# Refining a minibinder against a Halomonas DUF3617 protein

The target was a DUF3617 domain-containing protein from Halomonas, possibly a single domain of it: MIFRSLLYAAAVALPLSVWAQAPNLTPGEWEFVTKTTVEGDVPIPEETQTNRECLTQEVLNEANEGLIQEEEGCKVLEQNASSDAMNYRMVCMGEGGEAIIVGDMQYMVDRAKGTMQVETTTPMGDMTMNTMIDGRRMGDC

The starting design was a 78-residue minibinder: GKKKKKKKKDGKKKEEEELKEKLAEKLLRLLKQMREPLKDYNEAQKKSKSSKNSPSGFSFFRQLIKLYVKLVEELLKP

Here is the predicted structure of the unmutated complex.
Amino acid sequence: MIFRSLLYAAAVALPLSVWAQAPNLTPGEWEFVTKTTVEGDVPIPEETQTNRECLTQEVLNEANEGLIQEEEGCKVLEQNASSDAMNYRMVCMGEGGEAIIVGDMQYMVDRAKGTMQVETTTPMGDMTMNTMIDGRRMGDC
Amino acid sequence: GKKKKKKKKDGKKKEEEELKEKLAEKLLRLLKQMREPLKDYNEAQKKSKSSKNSPSGFSFFRQLIKLYVKLVEELLKP
């Protein structure tokens, strides 16, 4: 029965990169809160964003592979990922200057915490933006 | 002398403060503009939960990085 062999082959092919690289997070309904601040003398109010997302095991199995993609104007200089953490560094070049984006995440089962830092150099001045990312599992989807 | 150096420092300091304020206003505007794409992403996620067209991994986190790249690109414009 060729049909049965195809079903088993599809199930087996799934874990090629997953064993070492899937985030150690429990599937479920997650809430991610980001808080962005800007360093400097000029007061900028903290910017807060909240998002809820259902993370399935299927999504988690691909999380570290597809997380960082090169975008126009930016290059990925470094990225590392494991079941416990990830980090990355990007450089963006524009007509008005350059920026370096550095980020990390820690995967802690029912919590995920990370940071993102953007350092820019422009004719208007230098700017450092910091984002804190805090994820918590709220329950089942 | 000293009077000239103070005048030069005061002028440079005021110019730097004005540039920092312009940068801060531009950044705040860009951060507010990120709210709509994140809201649209959440609505699109609910409507088109097709497995093939969904971004892999942390969909929220990937969208956040894309928005920050767009923010940086706008910030780096003259």
């Amino acid at each position: 029965m060729i049909f049965r062999s195809l079903l088993y082959a599809a199930a087996v092919a799934l874990p090629l990169s997953v064993w070492a690289q899937a985030p150690n997070l429990t599937p479920g309904e997650w809430e991610f809160v980001t808080k962005t601040t800007v360093e400097g003398d000029v007061p900028i109010p903290e910017e807060t964003q909240t998002n809820r997302e259902c993370l399935t095991q299927e999504v988690l199995n691909e999380a570290n592979e597809g997380l960082i993609q090169e975008e126009e104007g930016c290059k990925v200089l470094e990225q590392n990922a494991s079941s416990d953490a990830m980090n990355y560094r990007m450089v963006c070049m524009g007509e008005g200057g350059e920026a370096i984006i550095v980020g990390d995440m820690q995967y802690m089962v029912d919590r995920a915490k990370g940071t993102m830092q953007v350092e820019t150099t422009t004719p208007m001045g230098d700017m450092t933006m910091n984002t804190m990312i805090d994820g918590r599992r709220m329950g089942d989807c | 002398g000293k009077k000239k150096k103070k005048k030069k420092k005061d002028g440079k300091k005021k110019e730097e403060e004005e540039l920092k304020e312009k940068l801060a206003e531009k950044l705040l505007r860009l951060l507010k503009q990120m709210r709509e794409p994140l809201k649209d992403y959440n609505e699109a996620q609910k409507k088109s939960k097709s497995s093939k067209n969904s971004p892999s991994g942390f969909s929220f986190f990937r969208q956040l990085i894309k928005l920050y790249v767009k923010l940086v690109e706008e910030l780096l414009k003259p």

The binder's third helix lay across target strands rich in nonpolar side chains, from F32 past M116 to C92. Its first helix met the target loops around I44 and M124, while its short second helix reached target N51.

All structures and outcomes here were predicted by computation, and none was checked by experiment. Each variant was built on and compared with the incumbent, the best design so far. Replacements always refer to the binder.

## 1. E73->D

E73, on the third helix, only grazed target E72. The variant ranked level with the starting design, which stayed. D73 made no lasting contact, and shortening a marginal side chain while keeping its charge apparently mattered little.

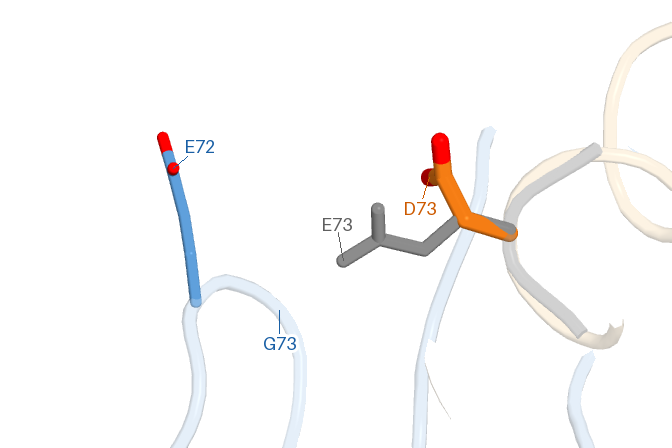
E73->D beside target E72 and G73, with the old side chain gray, the new one orange and target residues blue. Dashes in these pictures mark polar contacts in a single prediction; the text goes by what most predictions agree on, which may be fewer bonds.

## 2. L23->M/L38->G/F60->L

L23 rested on target M124 and loop residue L38 on target Q49. F60, on the third helix, lay against target F32, T34 and N51. The variant was a poorer predicted binder and was dropped. Its placement was too uncertain to read contacts from. Losing the aromatic ring or loosening the loop with glycine might have hurt.

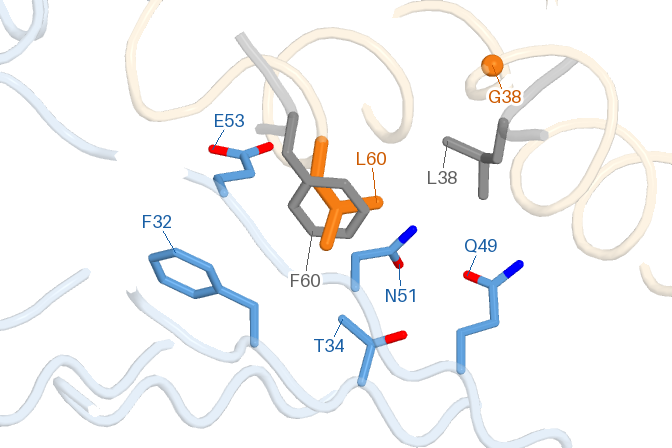
F60->L and L38->G with target F32, T34, Q49, N51 and E53.

## 3. E21->N/F61->N

E21, on the first helix, brushed target V42, while F61 sat among target L67, M86, M105 and I133. The ranking hardly moved, and the incumbent stayed. N21 had no persistent partner and N61 only skimmed the hydrophobic patch. New contacts from binder L64, I65 and V69 may have compensated.

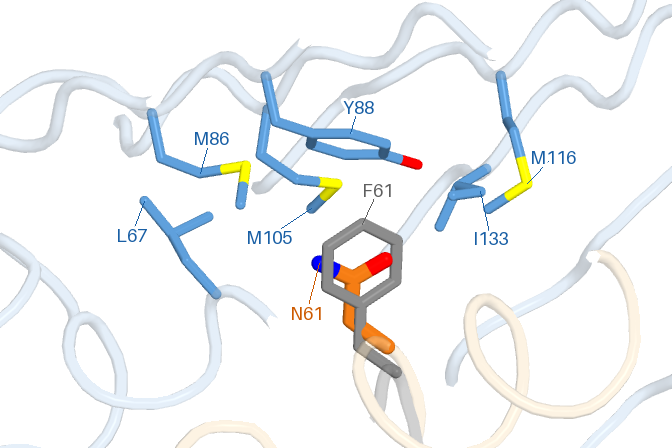
F61->N among target L67, M86, M105 and I133.

## 4. E73->K

The glutamate at the edge of target E72 now had its charge reversed. This replacement was predicted to boost binding, and the variant became the incumbent. K73 hydrogen-bonded to the backbone of target E72, and binder L64 and I65 gained contact with target M116. Since aspartate had changed little, positive charge and longer reach probably suited this acidic loop.

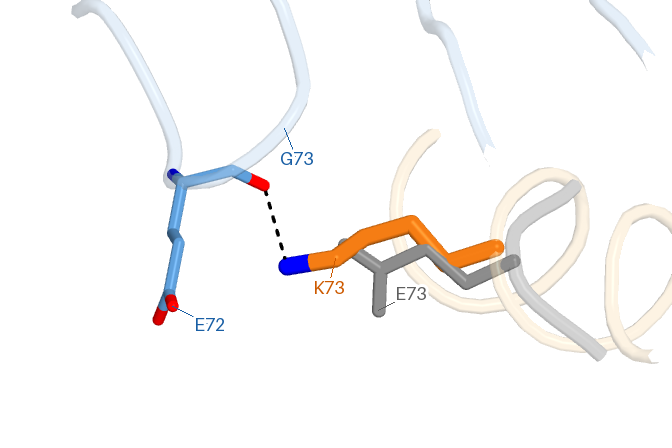
E73->K beside target E72 and G73.

## 5. L27->V

L27, on the first helix, touched target V38 and M127. Predicted binding was essentially unchanged, so leucine stayed. V27 kept target M127 and traded V38 for I44, suggesting that this nonpolar patch tolerated a smaller hydrophobic residue.

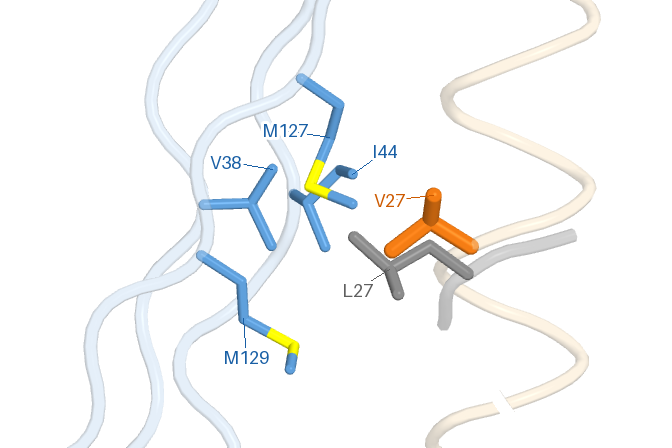
L27->V with target V38, I44, M127 and M129.

## 6. P55->W/L64->W/P78->Y

Loop residue P55 skimmed target V59, L64 lay on target M116 and I133, and terminal P78 met target E95. The variant ranked lower and was set aside. W55 gained nothing, Y78 moved to target M124, and W64 spanned target Q49, M116 and T131. Binder Y68 lost its hydrogen bond to target T36, perhaps because tryptophan crowded it.

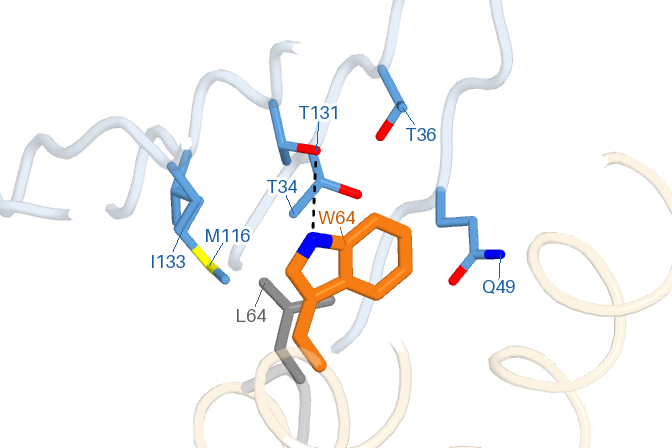
L64->W with target T36, Q49, M116, T131 and I133.

## 7. A24->M/R35->T/R62->Y

On the first helix, A24 touched target V42 and I44, and R35 formed a salt bridge with target E47. R62 hydrogen-bonded to target Q69 and the G66 backbone. Together the replacements were predicted to diminish binding and were discarded.

M24 reached target I44 and M127, T35 bonded to target Q49, and Y62 to the target A63 backbone. The lost salt bridge was one plausible cost, though binder F58 also shed hydrophobic contacts.

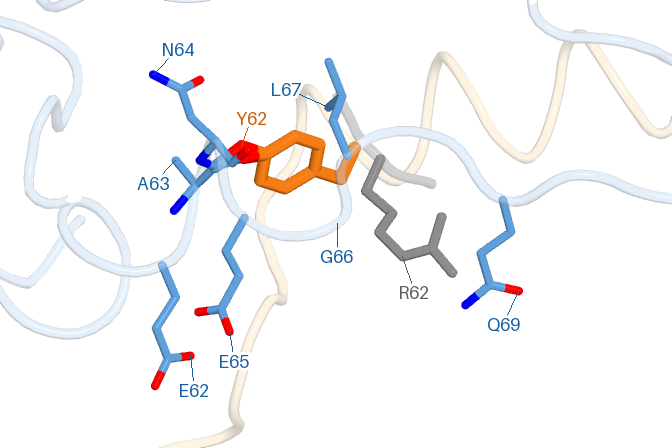
R62->Y near target A63, G66, L67 and Q69.

## 8. L27->N/R35->E/L38->N/K66->R

L27 lay on target V38 and M127, and R35 paired with target E47. L38 just reached target Q49 and N51, as K66 did target E71. This was a far poorer predicted binder, with no reliable placement, and it went no further. A polar group on a hydrophobic patch and an acid facing target E47 were both reasonable suspects.

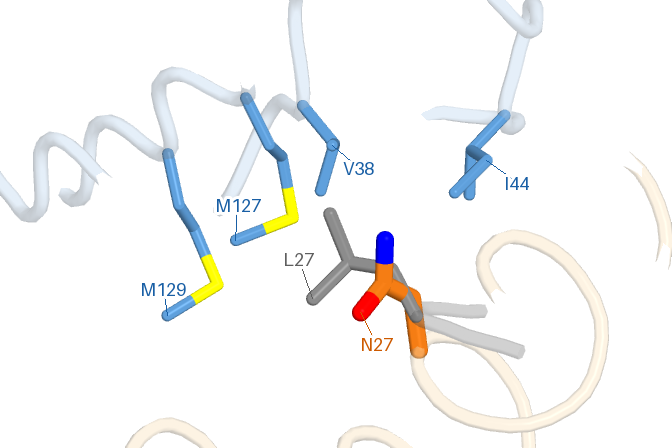
L27->N with target V38, I44, M127 and M129.

## 9. E21->Y/R35->Q/L38->V/F60->Y

E21 and L38 made only glancing contacts, R35 held its salt bridge, and F60 rested on target F32, T34 and N51. The variant ranked below the incumbent, which remained.

Y21 met target V42 and P43, and V38 met target N51. Q35 lost the salt bridge, while Y60 hydrogen-bonded to target T34 but left F32. The new contacts may not have repaid those losses.

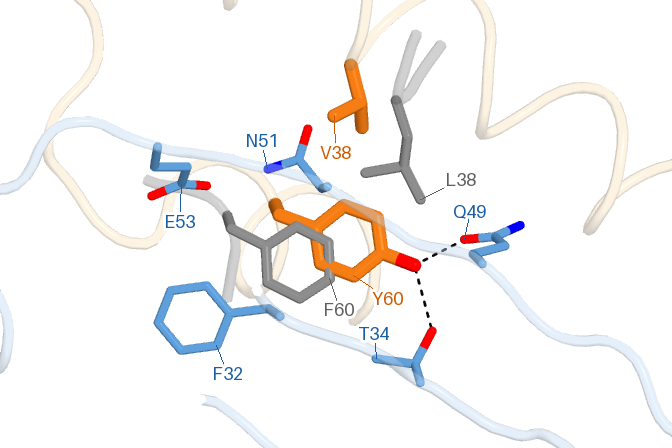
F60->Y and L38->V with target F32, T34, Q49, N51 and E53.

## 10. F61->I/L64->Q/Y68->H

All three lay along the third helix. F61 touched target L67, M105 and I133, L64 touched target M116 and I133, and Y68 hydrogen-bonded to target T36 and T131. The variant was a better predicted binder and took over as incumbent.

I61 reached target F32, Q64 hydrogen-bonded to target Q49, and H68 kept the bond to target T131. Less bulk may have seated the helix better on this mixed polar and nonpolar surface, although no replacement was isolated.

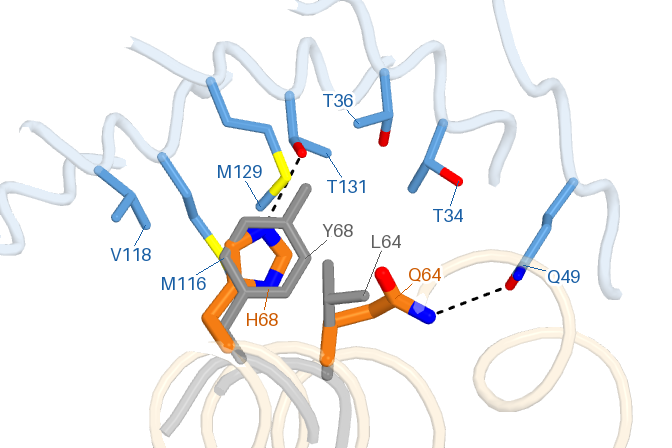
Y68->H and L64->Q with target T36, Q49, M116 and T131.

## 11. S59->T

S59, just before the third helix, made a backbone hydrogen bond with target E53. The variant ranked about the same and was not kept. T59 only brushed that residue, so the bond seemed dispensable.

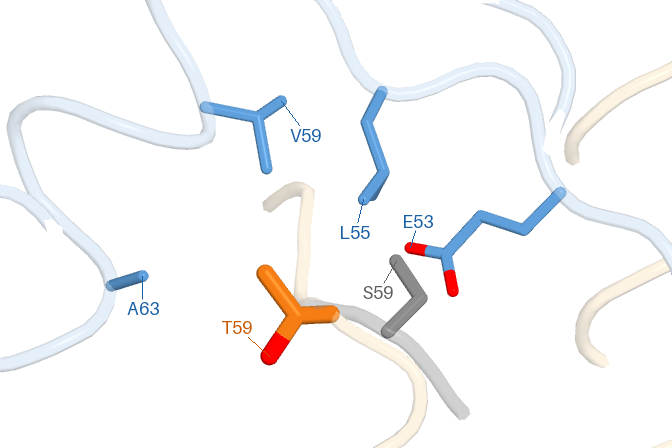
S59->T near target E53, L55 and V59.

## 12. L28->H/L31->F/S56->Y

On the first helix, L28 touched target I44 and L31 target E47; loop residue S56 had no regular partner. Predicted binding held steady, leaving the incumbent in place. H28 added target P45, F31 added target T36, I44 and M129, and Y56 grazed target V59. Broader contact alone was evidently insufficient.

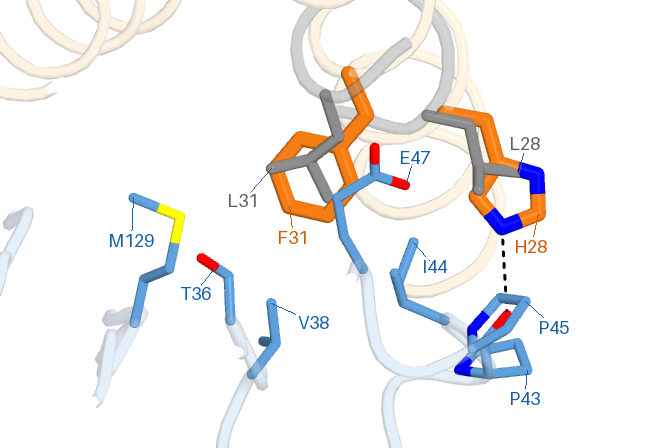
L31->F and L28->H with target T36, I44, P45, E47 and M129.

## 13. N42->D

N42, on the second helix, had no lasting contact in the incumbent. The ranking was much the same, and asparagine stayed. D42 hydrogen-bonded to target N51, a gain perhaps offset by the cost of shedding water.

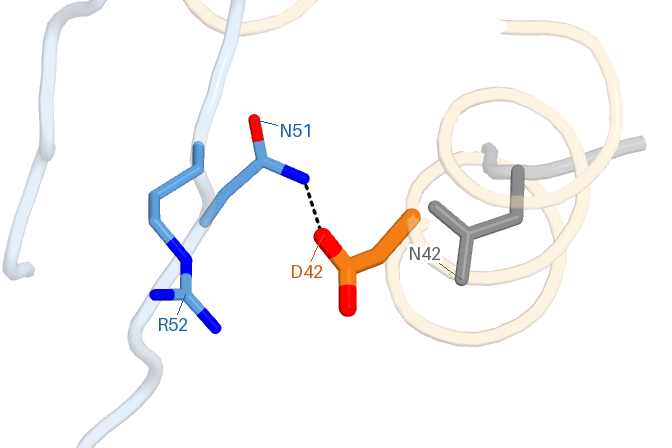
N42->D near target N51 and R52, with the old binder laid onto the new pose.

## 14. K20->H

K20, on the first helix, formed a salt bridge with target D41. The replacement left predicted binding about even and was not adopted. H20 leaned on target V42 instead, suggesting that the ion pair contributed little or was readily replaced.

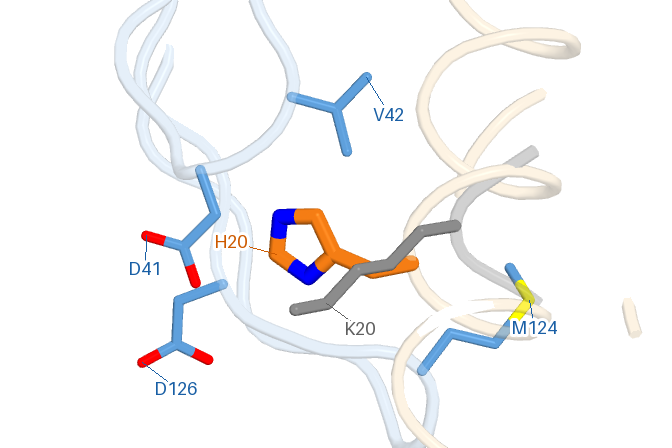
K20->H with target D41 and V42.

## 15. K20->H/N42->D/R62->Q/L71->F

The previous two replacements returned with two on the third helix, where R62 bonded to the target backbone around A63 and L71 touched target M129. The variant ranked higher and became the incumbent.

H20 touched target D41, D42 bonded to target N51, and Q62 kept the bond to target A63. F71 covered target M127 and M129, and methionines are good partners for an aromatic ring. Since H20 and D42 had each been neutral, the gain probably came from Q62, F71 or the combination.

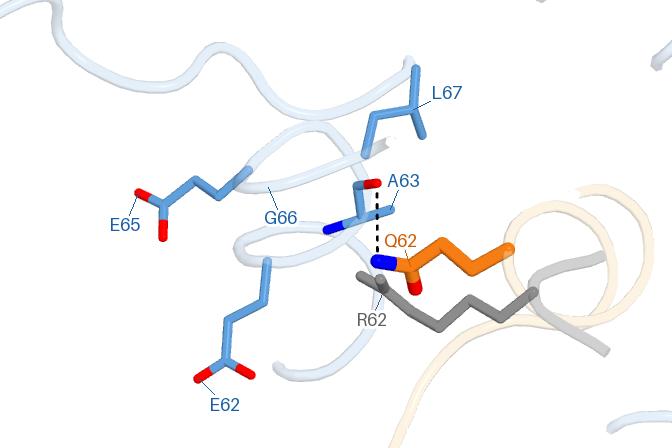
R62->Q along target E62, A63, E65, G66 and L67.

## 16. F60->H/L76->A

F60 lay on target F32, T34 and N51. L76, ending the third helix, nestled against target C92, M93, G97 and E98. The pair was predicted to diminish binding sharply and was rejected.

H60 kept those neighbors and hydrogen-bonded to target N51, but lost the backbone bond to target E53. A76 retained only a backbone bond to target G96. The vacated leucine site was a likely cost, though the more polar ring could also have contributed.

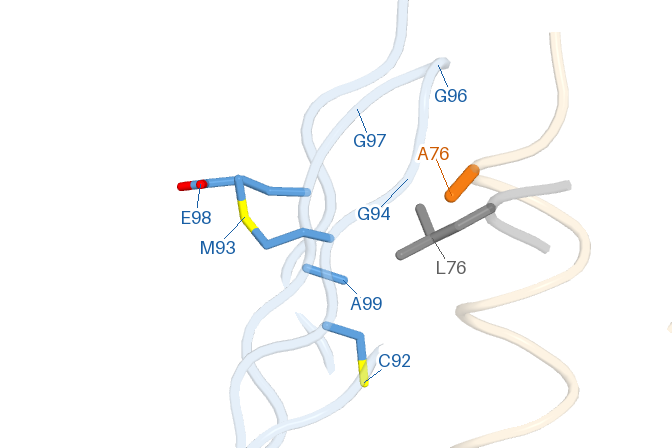
L76->A with target C92, M93, G96, G97 and E98.

## 17. S54->V/F71->A/L76->I

Loop residue S54 grazed target E58, F71 covered target M127 and M129, and L76 sat beside target C92. The variant ranked far lower, and the incumbent stood. Neither V54 nor A71 held a contact, whereas I76 kept most of leucine's. Uncovering the methionines probably hurt, and isoleucine's branching may have fitted the helix less well.

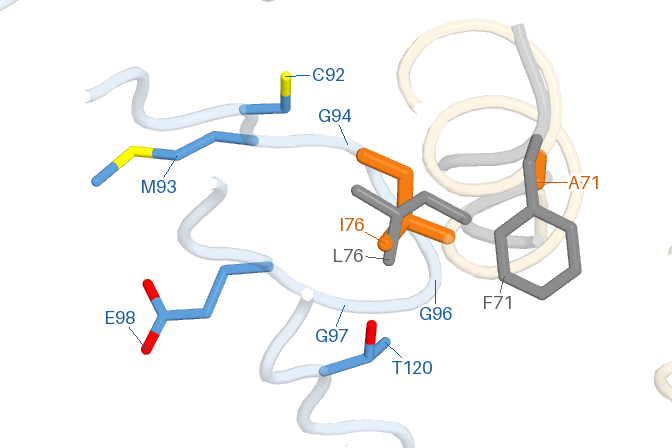
L76->I and F71->A with target C92, M93, G97, E98 and T120.

## 18. A24->G/F58->Y

A24 touched target V42, while loop residue F58 by now only skimmed target E53 and V59. This was a better predicted binder and became the incumbent. G24 lightly brushed target V42 and I44, and Y58 remained as peripheral as phenylalanine. The contacts did not explain the gain.

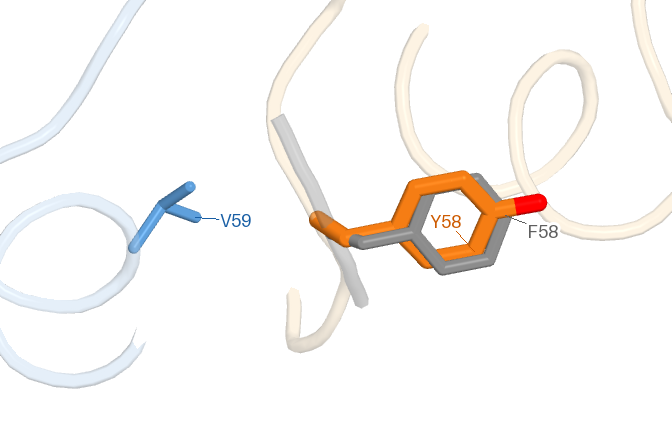
F58->Y beside target V59.

## 19. L23->M/I65->L/L76->V

L23 met target V42, M124 and G125, I65 sat among target L67, M86, Y88 and M116, and L76 lay against target C92 and M93. Predicted binding fell steeply, and the variant was dropped.

M23 lost target G125, L65 exchanged target M86 and M116 for I68, and V76 no longer reached target C92 or M93. Side-chain shape apparently mattered even among hydrophobic residues, though the blame could not be apportioned.

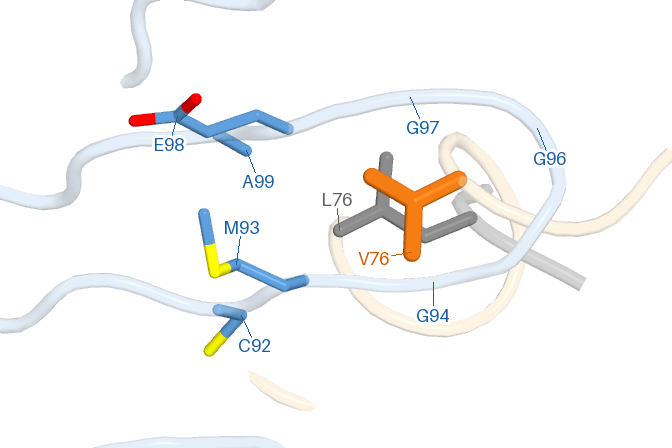
L76->V with target C92, M93, G94, G97 and E98.

## The final design

Variant 18 was the overall best, with a confidently modelled interface, and it ranked far above the start. It combined the replacements from variants 4, 10, 15 and 18.

Final sequence: GKKKKKKKKDGKKKEEEELHEKLGEKLLRLLKQMREPLKDYDEAQKKSKSSKNSPSGYSFIQQQIKLHVKFVKELLKP

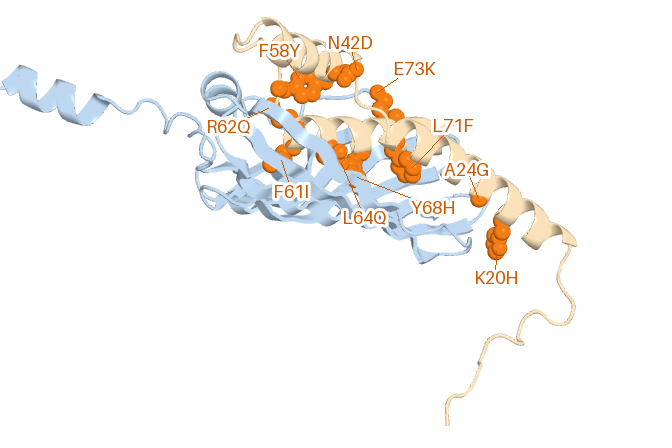
The final complex, with the target pale blue, the binder pale orange and side chains that differ from the start as orange spheres.

## What the target wants

The predictions favored a third helix with well-fitted hydrophobic side chains: F60 against target F32, I65 near target M86 and Y88, F71 over target M127 and M129, and L76 beside target C92. Every variant altering F60 or L76 ranked lower, although each carried other changes. V69 and V72 completed this face but were never varied. Moderately sized I61, Q64 and H68 were favored as a group, with histidine bonding to target T131.

On the first helix, nonpolar L23 and L27 met the target's hydrophobic patch around V42, I44, M124 and M127. Positive charge was favored near acidic target residues: K73 by E71 and E72, the only gain traced to a single replacement, and, less certainly, R35 opposite E47.

The predictions argued against trimming F71 or L76 and against removing R35's charge. More tentatively, they disfavored tryptophan at binder position 64 and a polar residue at position 27. Extra contacts or hydrogen bonds were not in themselves enough to improve predicted binding.